# Antibody variants against an Enterobacterales cytoplasmic protein

A glutamate on a loop marks this site on the target, a cytoplasmic protein from Enterobacterales. In the starting antibody Fv, light-chain arginines pair with its charge while the heavy chain rests against it.

Target sequence: MIVPVEVCRDEHGYWTHPALIRSCCETTPQLMWWLRVQKLECFVMTMRDDATDAFCAARNDGLPDASMWELIPPPGEGWFLGSVHKSKNGPACYWFRTITTA

Starting Fv: VH: EVQLVQSGAEVKKPGESLKISCKGSGYTSTANPVGWVRQMPGKGLEWMGIINPISSKTRYSPSFQGQVTISADKSITTAYLQWSSLKASDTAMYYCARSNVDYRKGYRMLWGQGTLVTVSS VL: DIVMTQTPLSSPVTLGQPASISCRSSQSLLTSNGNNGLSWLQQRPGQPPRLLIYEASNRASGVPDRFSGSGAGTDFTLKISRVEAEDVGVYYCMQRYRLPRTFGGGTKVEIK

Modelled complex:
């Protein structure tokens, strides 16, 4: 069972959950399959959409990283951080939540 | 347990310098930015600026740009707010705040206890 | 800067009765992620602020369920279903949609 762990973002604001590191996912299909196996739903945020002014300021300074991004979970209970990482559209993060059977 | 502990109250004269501190306690340093908030006597809250204590990147409110210096010492997980020359209008309560990086217990915002700065002749 | 306007300025309330505080922003706080970058803070007399509600409607850890937040876009409401003596203080809305962060002017809740 994947559970929340202590988050320790590096100097650029990036971090990846140990379970996701151990998964060795490198592609979107691998990630989607891993999430299904782990019974996790995933909410994807980008810094551009979630913290637009901080993103634009970081890009204008020539330091386009996540260090000024304040992370707030999406609506609803049970969300925990899966990663904060580089993406082609700027910094992005994954929020995970365990899918419970209804 | 994670908390923010600020330096003690200050009584100063106009023209003096001052540096006040905000130290994170708990088990680890975090890259979540630390914000500074001013509350003038009998007034509301004003956001002054924010710093990432690991990278030292800062952003200021336009109203405070050039008026104060926000800095950090990542080795002791401490953020600072500093004036080179205090004015009587700097008399206020100053708070630091940040989000809690431990999401296991739900989302929280941590606030320091406040540092009262009194500037008078 | 995003201007945050709170009403009422003061809300004297009989103990055990509801209170309702309004906050309006000068522009929408809704992100493309579906989040509203709006928090509610409580400041009891002589104390630092404390987070009550984040993202318009989510109660922070340890906040009693008599506090609820609602609204989206530009219009937001904090409700206290049954005011208790410990609820006396000043309540602020704060937007975290843009830098600089900005606060509402505050609403003083007091027992009459």

All structures and outcomes here are computed predictions, and no affinity is measured. HC and LC mark the binder's heavy and light chains, and numbering is sequential along each chain. The glutamate is target Glu70. Each trial is compared with the parent, the best design up to that point.

## Trial 1: HC S29T / LC R98K

HC S29T / LC R98K leaves the prediction about unchanged. HC Thr29 settles against target Cys8, which the serine only grazes. LC Lys98 still touches target Asp53 but lacks the arginine's salt bridge. Neither substitution is kept.

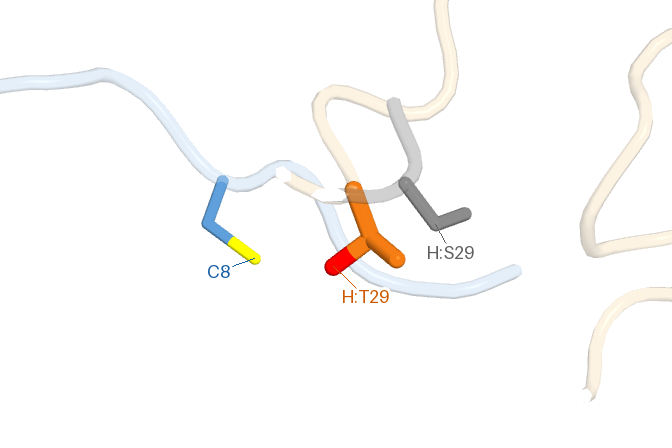
HC S29T beside target Cys8, with the old side chain in gray, the new one in orange and the target in blue. Only one of the repeated predictions is pictured each time, with dashes for its possible hydrogen bonds; the text counts only contacts that most of the models share.

## Trial 2: HC A31L / LC L99I

HC A31L / LC L99I ranks level with the parent, which stays. Although larger, HC Leu31 makes less contact with target Arg9 than alanine does. LC Ile99 retains the hydrogen bond to target Asp53, which comes from the binder's backbone.

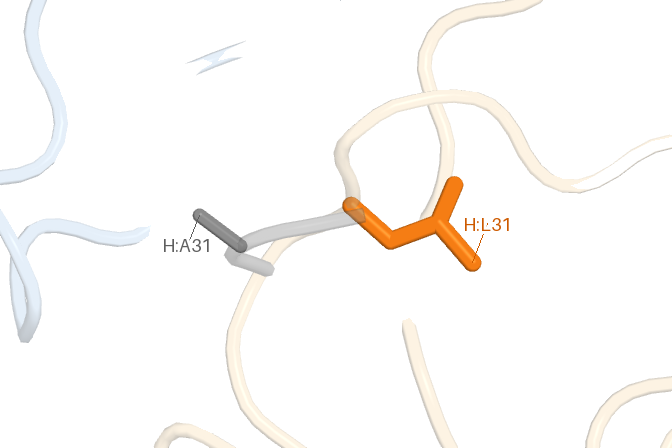
HC A31L, with the old binder overlaid on the new pose and no target residue near enough to draw.

## Trial 3: HC N32Q / LC N33F

HC N32Q / LC N33F makes no clear difference to the prediction. HC Gln32 keeps the hydrogen bond to target Arg9 and also bonds to the backbone of target Leu71. LC Phe33 spreads over target Phe43, Met45, Asp49 and Asp50, an area the asparagine hardly reaches. The added contact brings no advantage, and the pair is dropped.

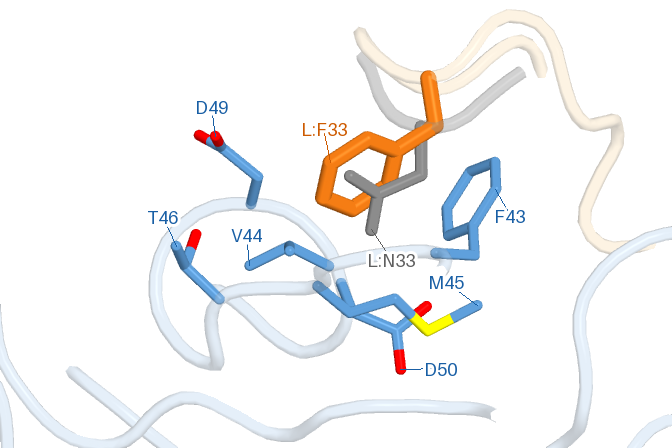
LC N33F with target Phe43, Met45, Asp49, Asp50 and their neighbours.

## Trial 4: HC Y27R

With HC Y27R, predicted binding is much the same. Arginine lies against target Glu6 as tyrosine does, forming no salt bridge despite the complementary charge. The tyrosine stays.

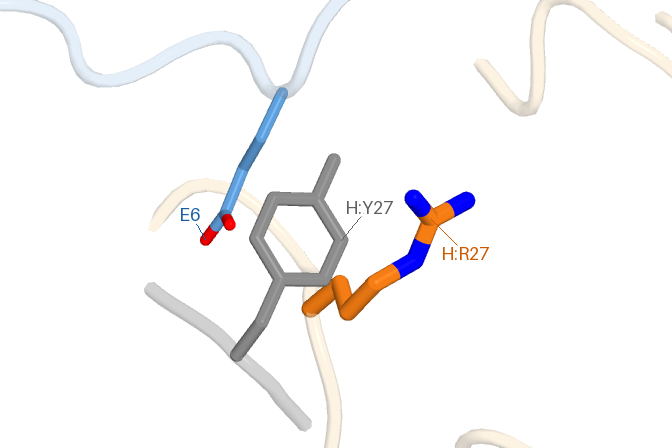
HC Y27R beside target Glu6, with the old binder overlaid on the new pose.

## Trial 5: HC N52S

HC N52S comes out even and is not carried forward. The small hydroxyl side chain preserves the hydrogen bond to the backbone of target Ser67 and also touches target Met68. Either polar residue appears adequate here.

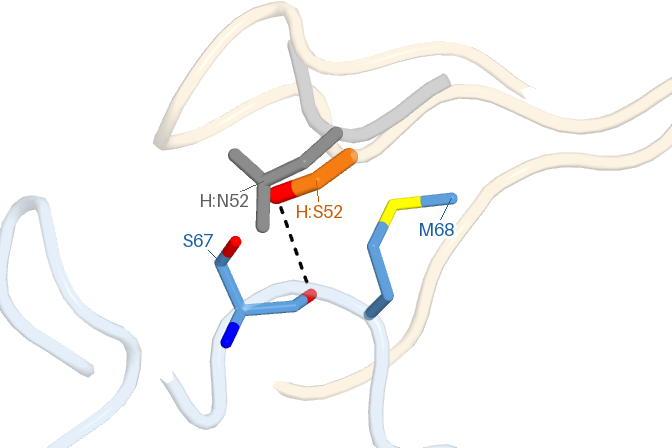
HC N52S with target Ser67 and Met68.

## Trial 6: HC T28K / HC I54R

HC T28K / HC I54R gives a comparable predicted binder, so the parent stands. HC Arg54 lies along target Asp10 and Glu11, where isoleucine meets only Glu11. HC Lys28 gives up threonine's hydrogen bond to target Glu6, and HC Asn32 loses its bond to target Arg9. Neither new charge finds a salt bridge.

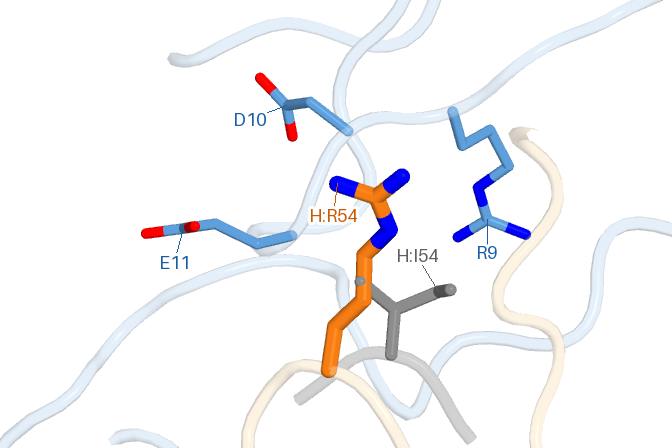
HC I54R with target Arg9, Asp10 and Glu11.

## Trial 7: LC T31Y

LC T31Y is a better predicted binder and becomes the parent. Threonine only brushes target Asp49, whereas the longer tyrosine rests on target Thr52. Nearby, LC Asn33 gains hydrogen bonds to target Asp50 and the backbone of target Asp49. A closer fit of CDR-L1 to this acidic stretch plausibly outweighs the losses, which include the salt bridge from LC Arg98 to target Asp53.

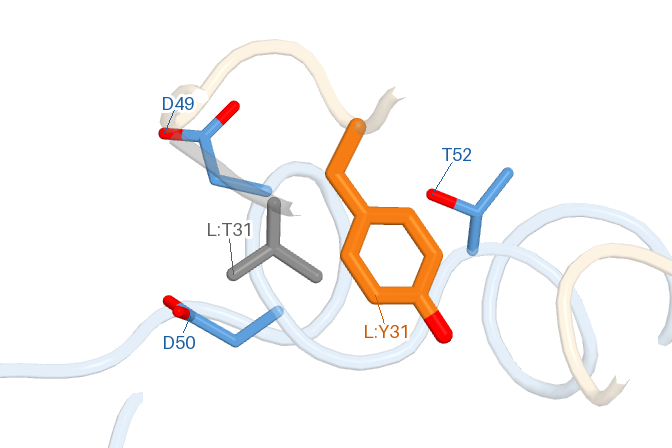
LC T31Y with target Asp49, Asp50 and Thr52.

## Trial 8: HC S99N

HC S99N ties with the parent and is set aside. Asparagine, like serine, hydrogen-bonds to target Glu70, so one donor seems to stand in for another.

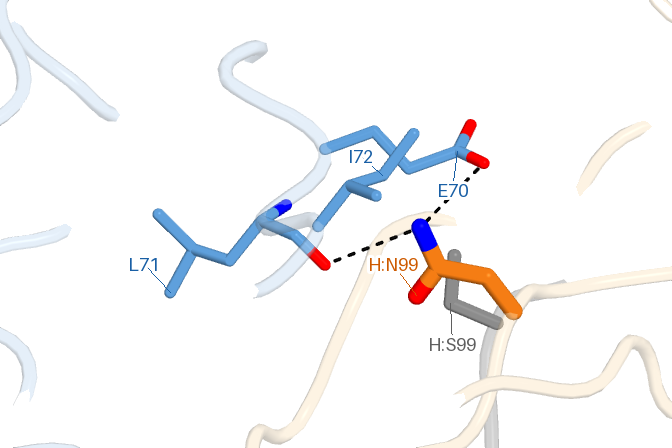
HC S99N with target Glu70, Leu71 and Ile72.

## Trial 9: HC N52S / LC L99W

HC N52S / LC L99W comes out ahead in the prediction, and both substitutions are kept. In the parent, LC Leu99 touches only target Asp53. Tryptophan covers target Asp53, Ala54 and Met68, and its backbone bonds to Asp53. HC Ser52 maintains the bond to the backbone of target Ser67, a residue that HC Ser55 now bonds to as well. Since HC N52S alone is neutral in trial 5, the broad indole ring is the likelier cause, although that trial uses an earlier parent.

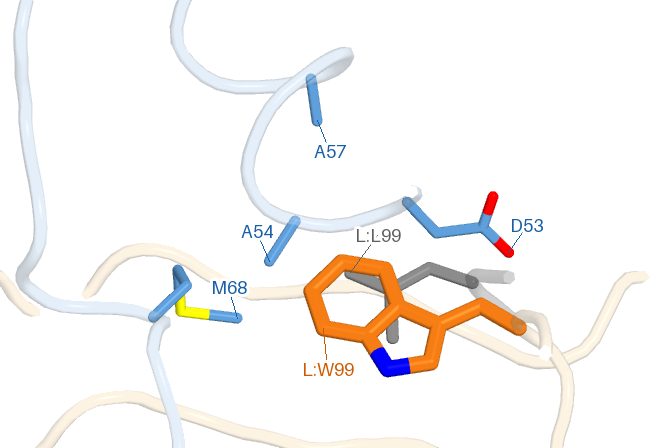
LC L99W with target Asp53, Ala54, Ala57 and Met68.

## Trial 10: LC S32T / LC R101S

LC S32T / LC R101S is a far poorer predicted binder and is discarded. LC Thr32 retains serine's hydrogen bond to target Asp49. LC Ser101, short and uncharged, loses the salt bridge to target Glu70 and has no lasting contact with the target. That loss probably explains the drop, despite a new hydrogen bond from HC Tyr107 to the glutamate, but neither substitution is tested alone.

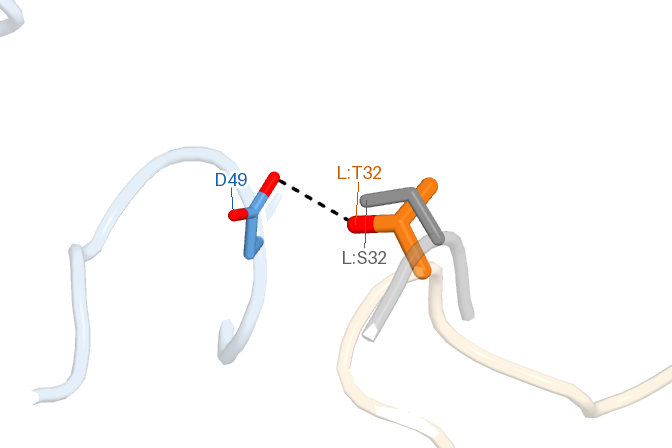
LC S32T beside target Asp49.

## Trial 11: HC S99N / LC Y31R

HC S99N / LC Y31R yields a better predicted binder, which takes over as the parent. LC Arg31 lies against target Asp50, as the tyrosine does in the previous parent, and adds a hydrogen bond to its backbone. HC Asn99 keeps the bond to target Glu70 and touches target Ile72. The tie in trial 8 points toward the arginine, whose charge should suit this acidic stretch, but the substitutions may act together.

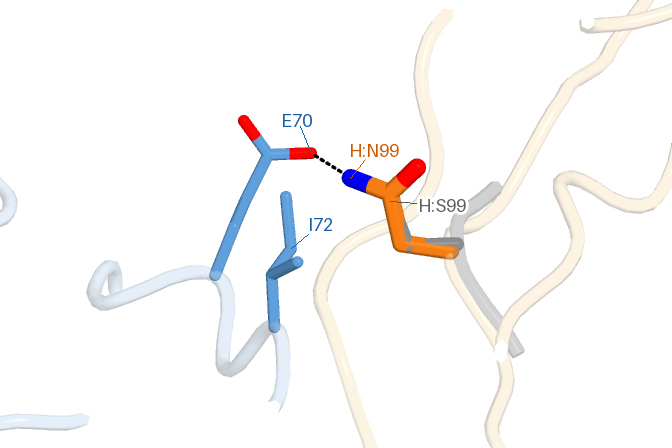
HC S99N with target Glu70 and Ile72.

## Trial 12: HC N32M / HC K57Y

HC N32M / HC K57Y falls behind in the prediction and is not kept. HC Met32 still touches target Glu70 and Leu71 but lacks the amide that bonds to the Leu71 backbone. HC Tyr57 trades the salt bridge with target Asp65 for a hydrogen bond to target Asp61 and contact with target Leu63. Either lost polar interaction could account for the result.

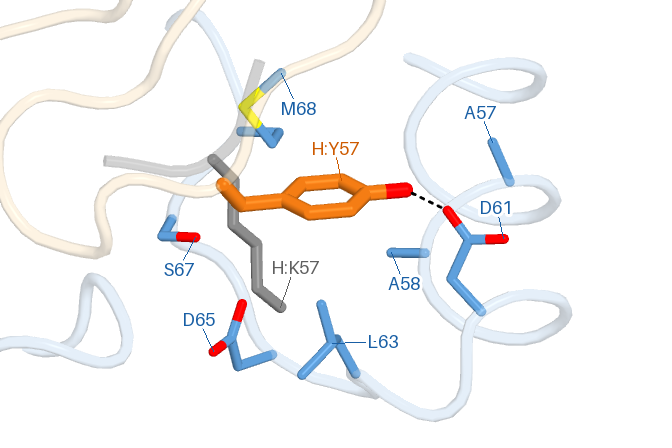
HC K57Y with target Asp61, Leu63, Asp65, Met68 and their neighbours.

## Trial 13: LC W99N

LC W99N makes a poorer predicted binder, so tryptophan stays. The small, polar asparagine scarcely reaches target Asp53, and both the backbone hydrogen bond and the contact with target Ala54 and Met68 disappear. This lone substitution supports a contribution from the large ring.

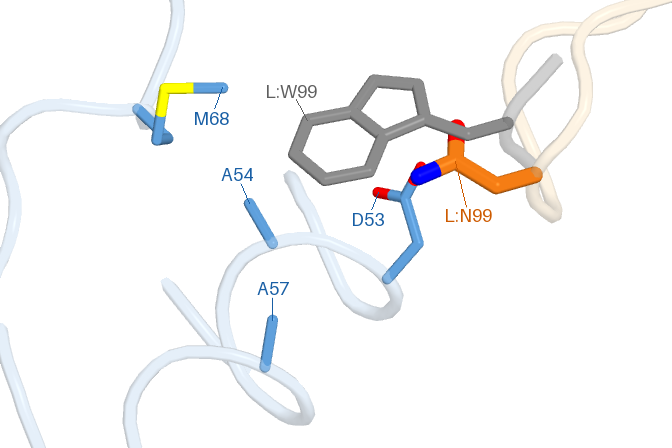
LC W99N with target Asp53, Ala54, Ala57 and Met68.

## Trial 14: LC W99F

LC W99F is on a par with the parent, which is retained. Phenylalanine lies along the target helix at Asp53, Ala54 and Ala57, without the backbone hydrogen bond or the contact with target Met68. This suggests that a hydrophobic ring against the helix matters more than either of those interactions.

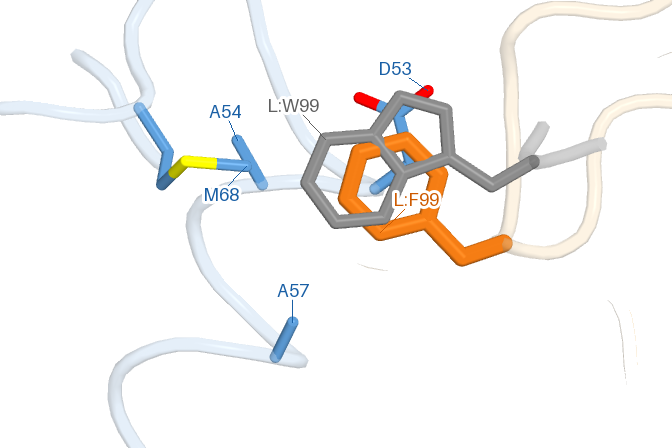
LC W99F with target Asp53, Ala54, Ala57 and Met68.

## Trial 15: HC Y103D

HC Y103D hardly shifts the prediction and is not adopted. Tyrosine rests on target Pro4 and shares a main-chain hydrogen bond with target Gly78, whereas aspartate holds no stable contact. HC Arg104 takes up the contact with Pro4, which may compensate, but the contacts do not fully explain the tolerance.

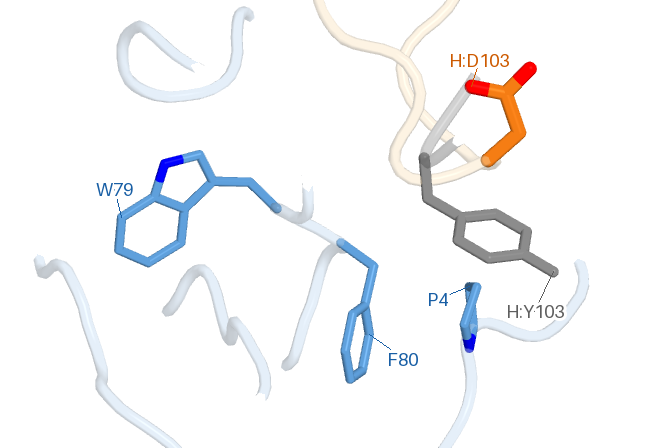
HC Y103D with target Pro4, Trp79 and Phe80.

## Trial 16: HC N32L / LC W99H

HC N32L / LC W99H comes out far behind in the prediction, and the parent stands. HC Leu32 loses the bond to the backbone of target Leu71 and only skims the surface. LC His99, smaller and more polar than tryptophan, touches only target Asp53. HC Asn99 also loses its bond to target Glu70. Weakening both regions at once may explain the size of the drop, though each substitution's share is unknown.

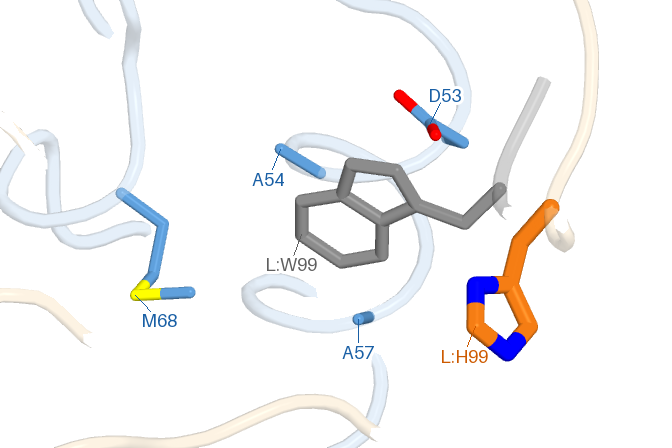
LC W99H with target Asp53, Ala54, Ala57 and Met68.

## HC N52S / HC S99N / LC T31R / LC L99W

The best design overall comes from trial 11 and carries these four substitutions. It is a far better predicted binder than the start, and its interface is modelled with confidence.

Final Fv: VH: EVQLVQSGAEVKKPGESLKISCKGSGYTSTANPVGWVRQMPGKGLEWMGIISPISSKTRYSPSFQGQVTISADKSITTAYLQWSSLKASDTAMYYCARNNVDYRKGYRMLWGQGTLVTVSS VL: DIVMTQTPLSSPVTLGQPASISCRSSQSLLRSNGNNGLSWLQQRPGQPPRLLIYEASNRASGVPDRFSGSGAGTDFTLKISRVEAEDVGVYYCMQRYRWPRTFGGGTKVEIK

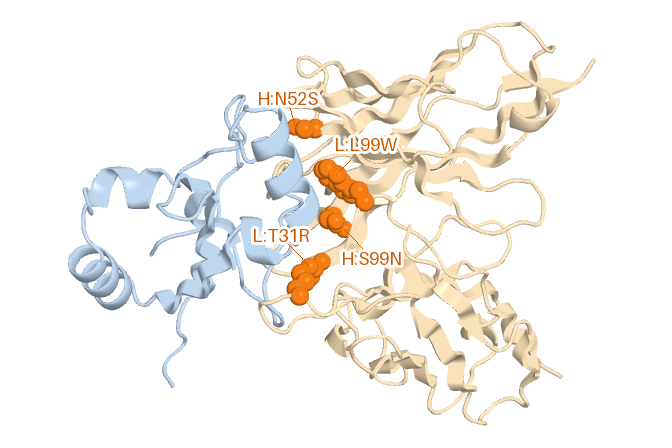
The whole final complex, with the target in pale blue, the binder in pale orange and the side chains that differ from the start as orange spheres.

## What this target wants from a binder

The predictions favor positive charges and hydrogen-bond donors around target Glu70. LC Arg96 and LC Arg101 supply salt bridges, and asparagine or serine at HC 99 adds a hydrogen bond. An amide at HC 32 can bond to the backbone of target Leu71, serine or asparagine at HC 52 bonds to that of target Ser67, and HC Lys57 pairs with target Asp65.

Along the target stretch from Asp49 to Ala57, they favor a large hydrophobic ring at LC 99, either tryptophan or phenylalanine. They also favor a long side chain with a polar end at LC 31, where tyrosine beats threonine and the best design has arginine.

A small polar residue at LC 99 is best avoided. The paired substitutions also argue, less directly, against removing LC Arg101 or HC Lys57, putting histidine at LC 99, or making HC 32 hydrophobic. Extra positive charge near target Glu6 and Glu11 brings no predicted gain in the variants tried.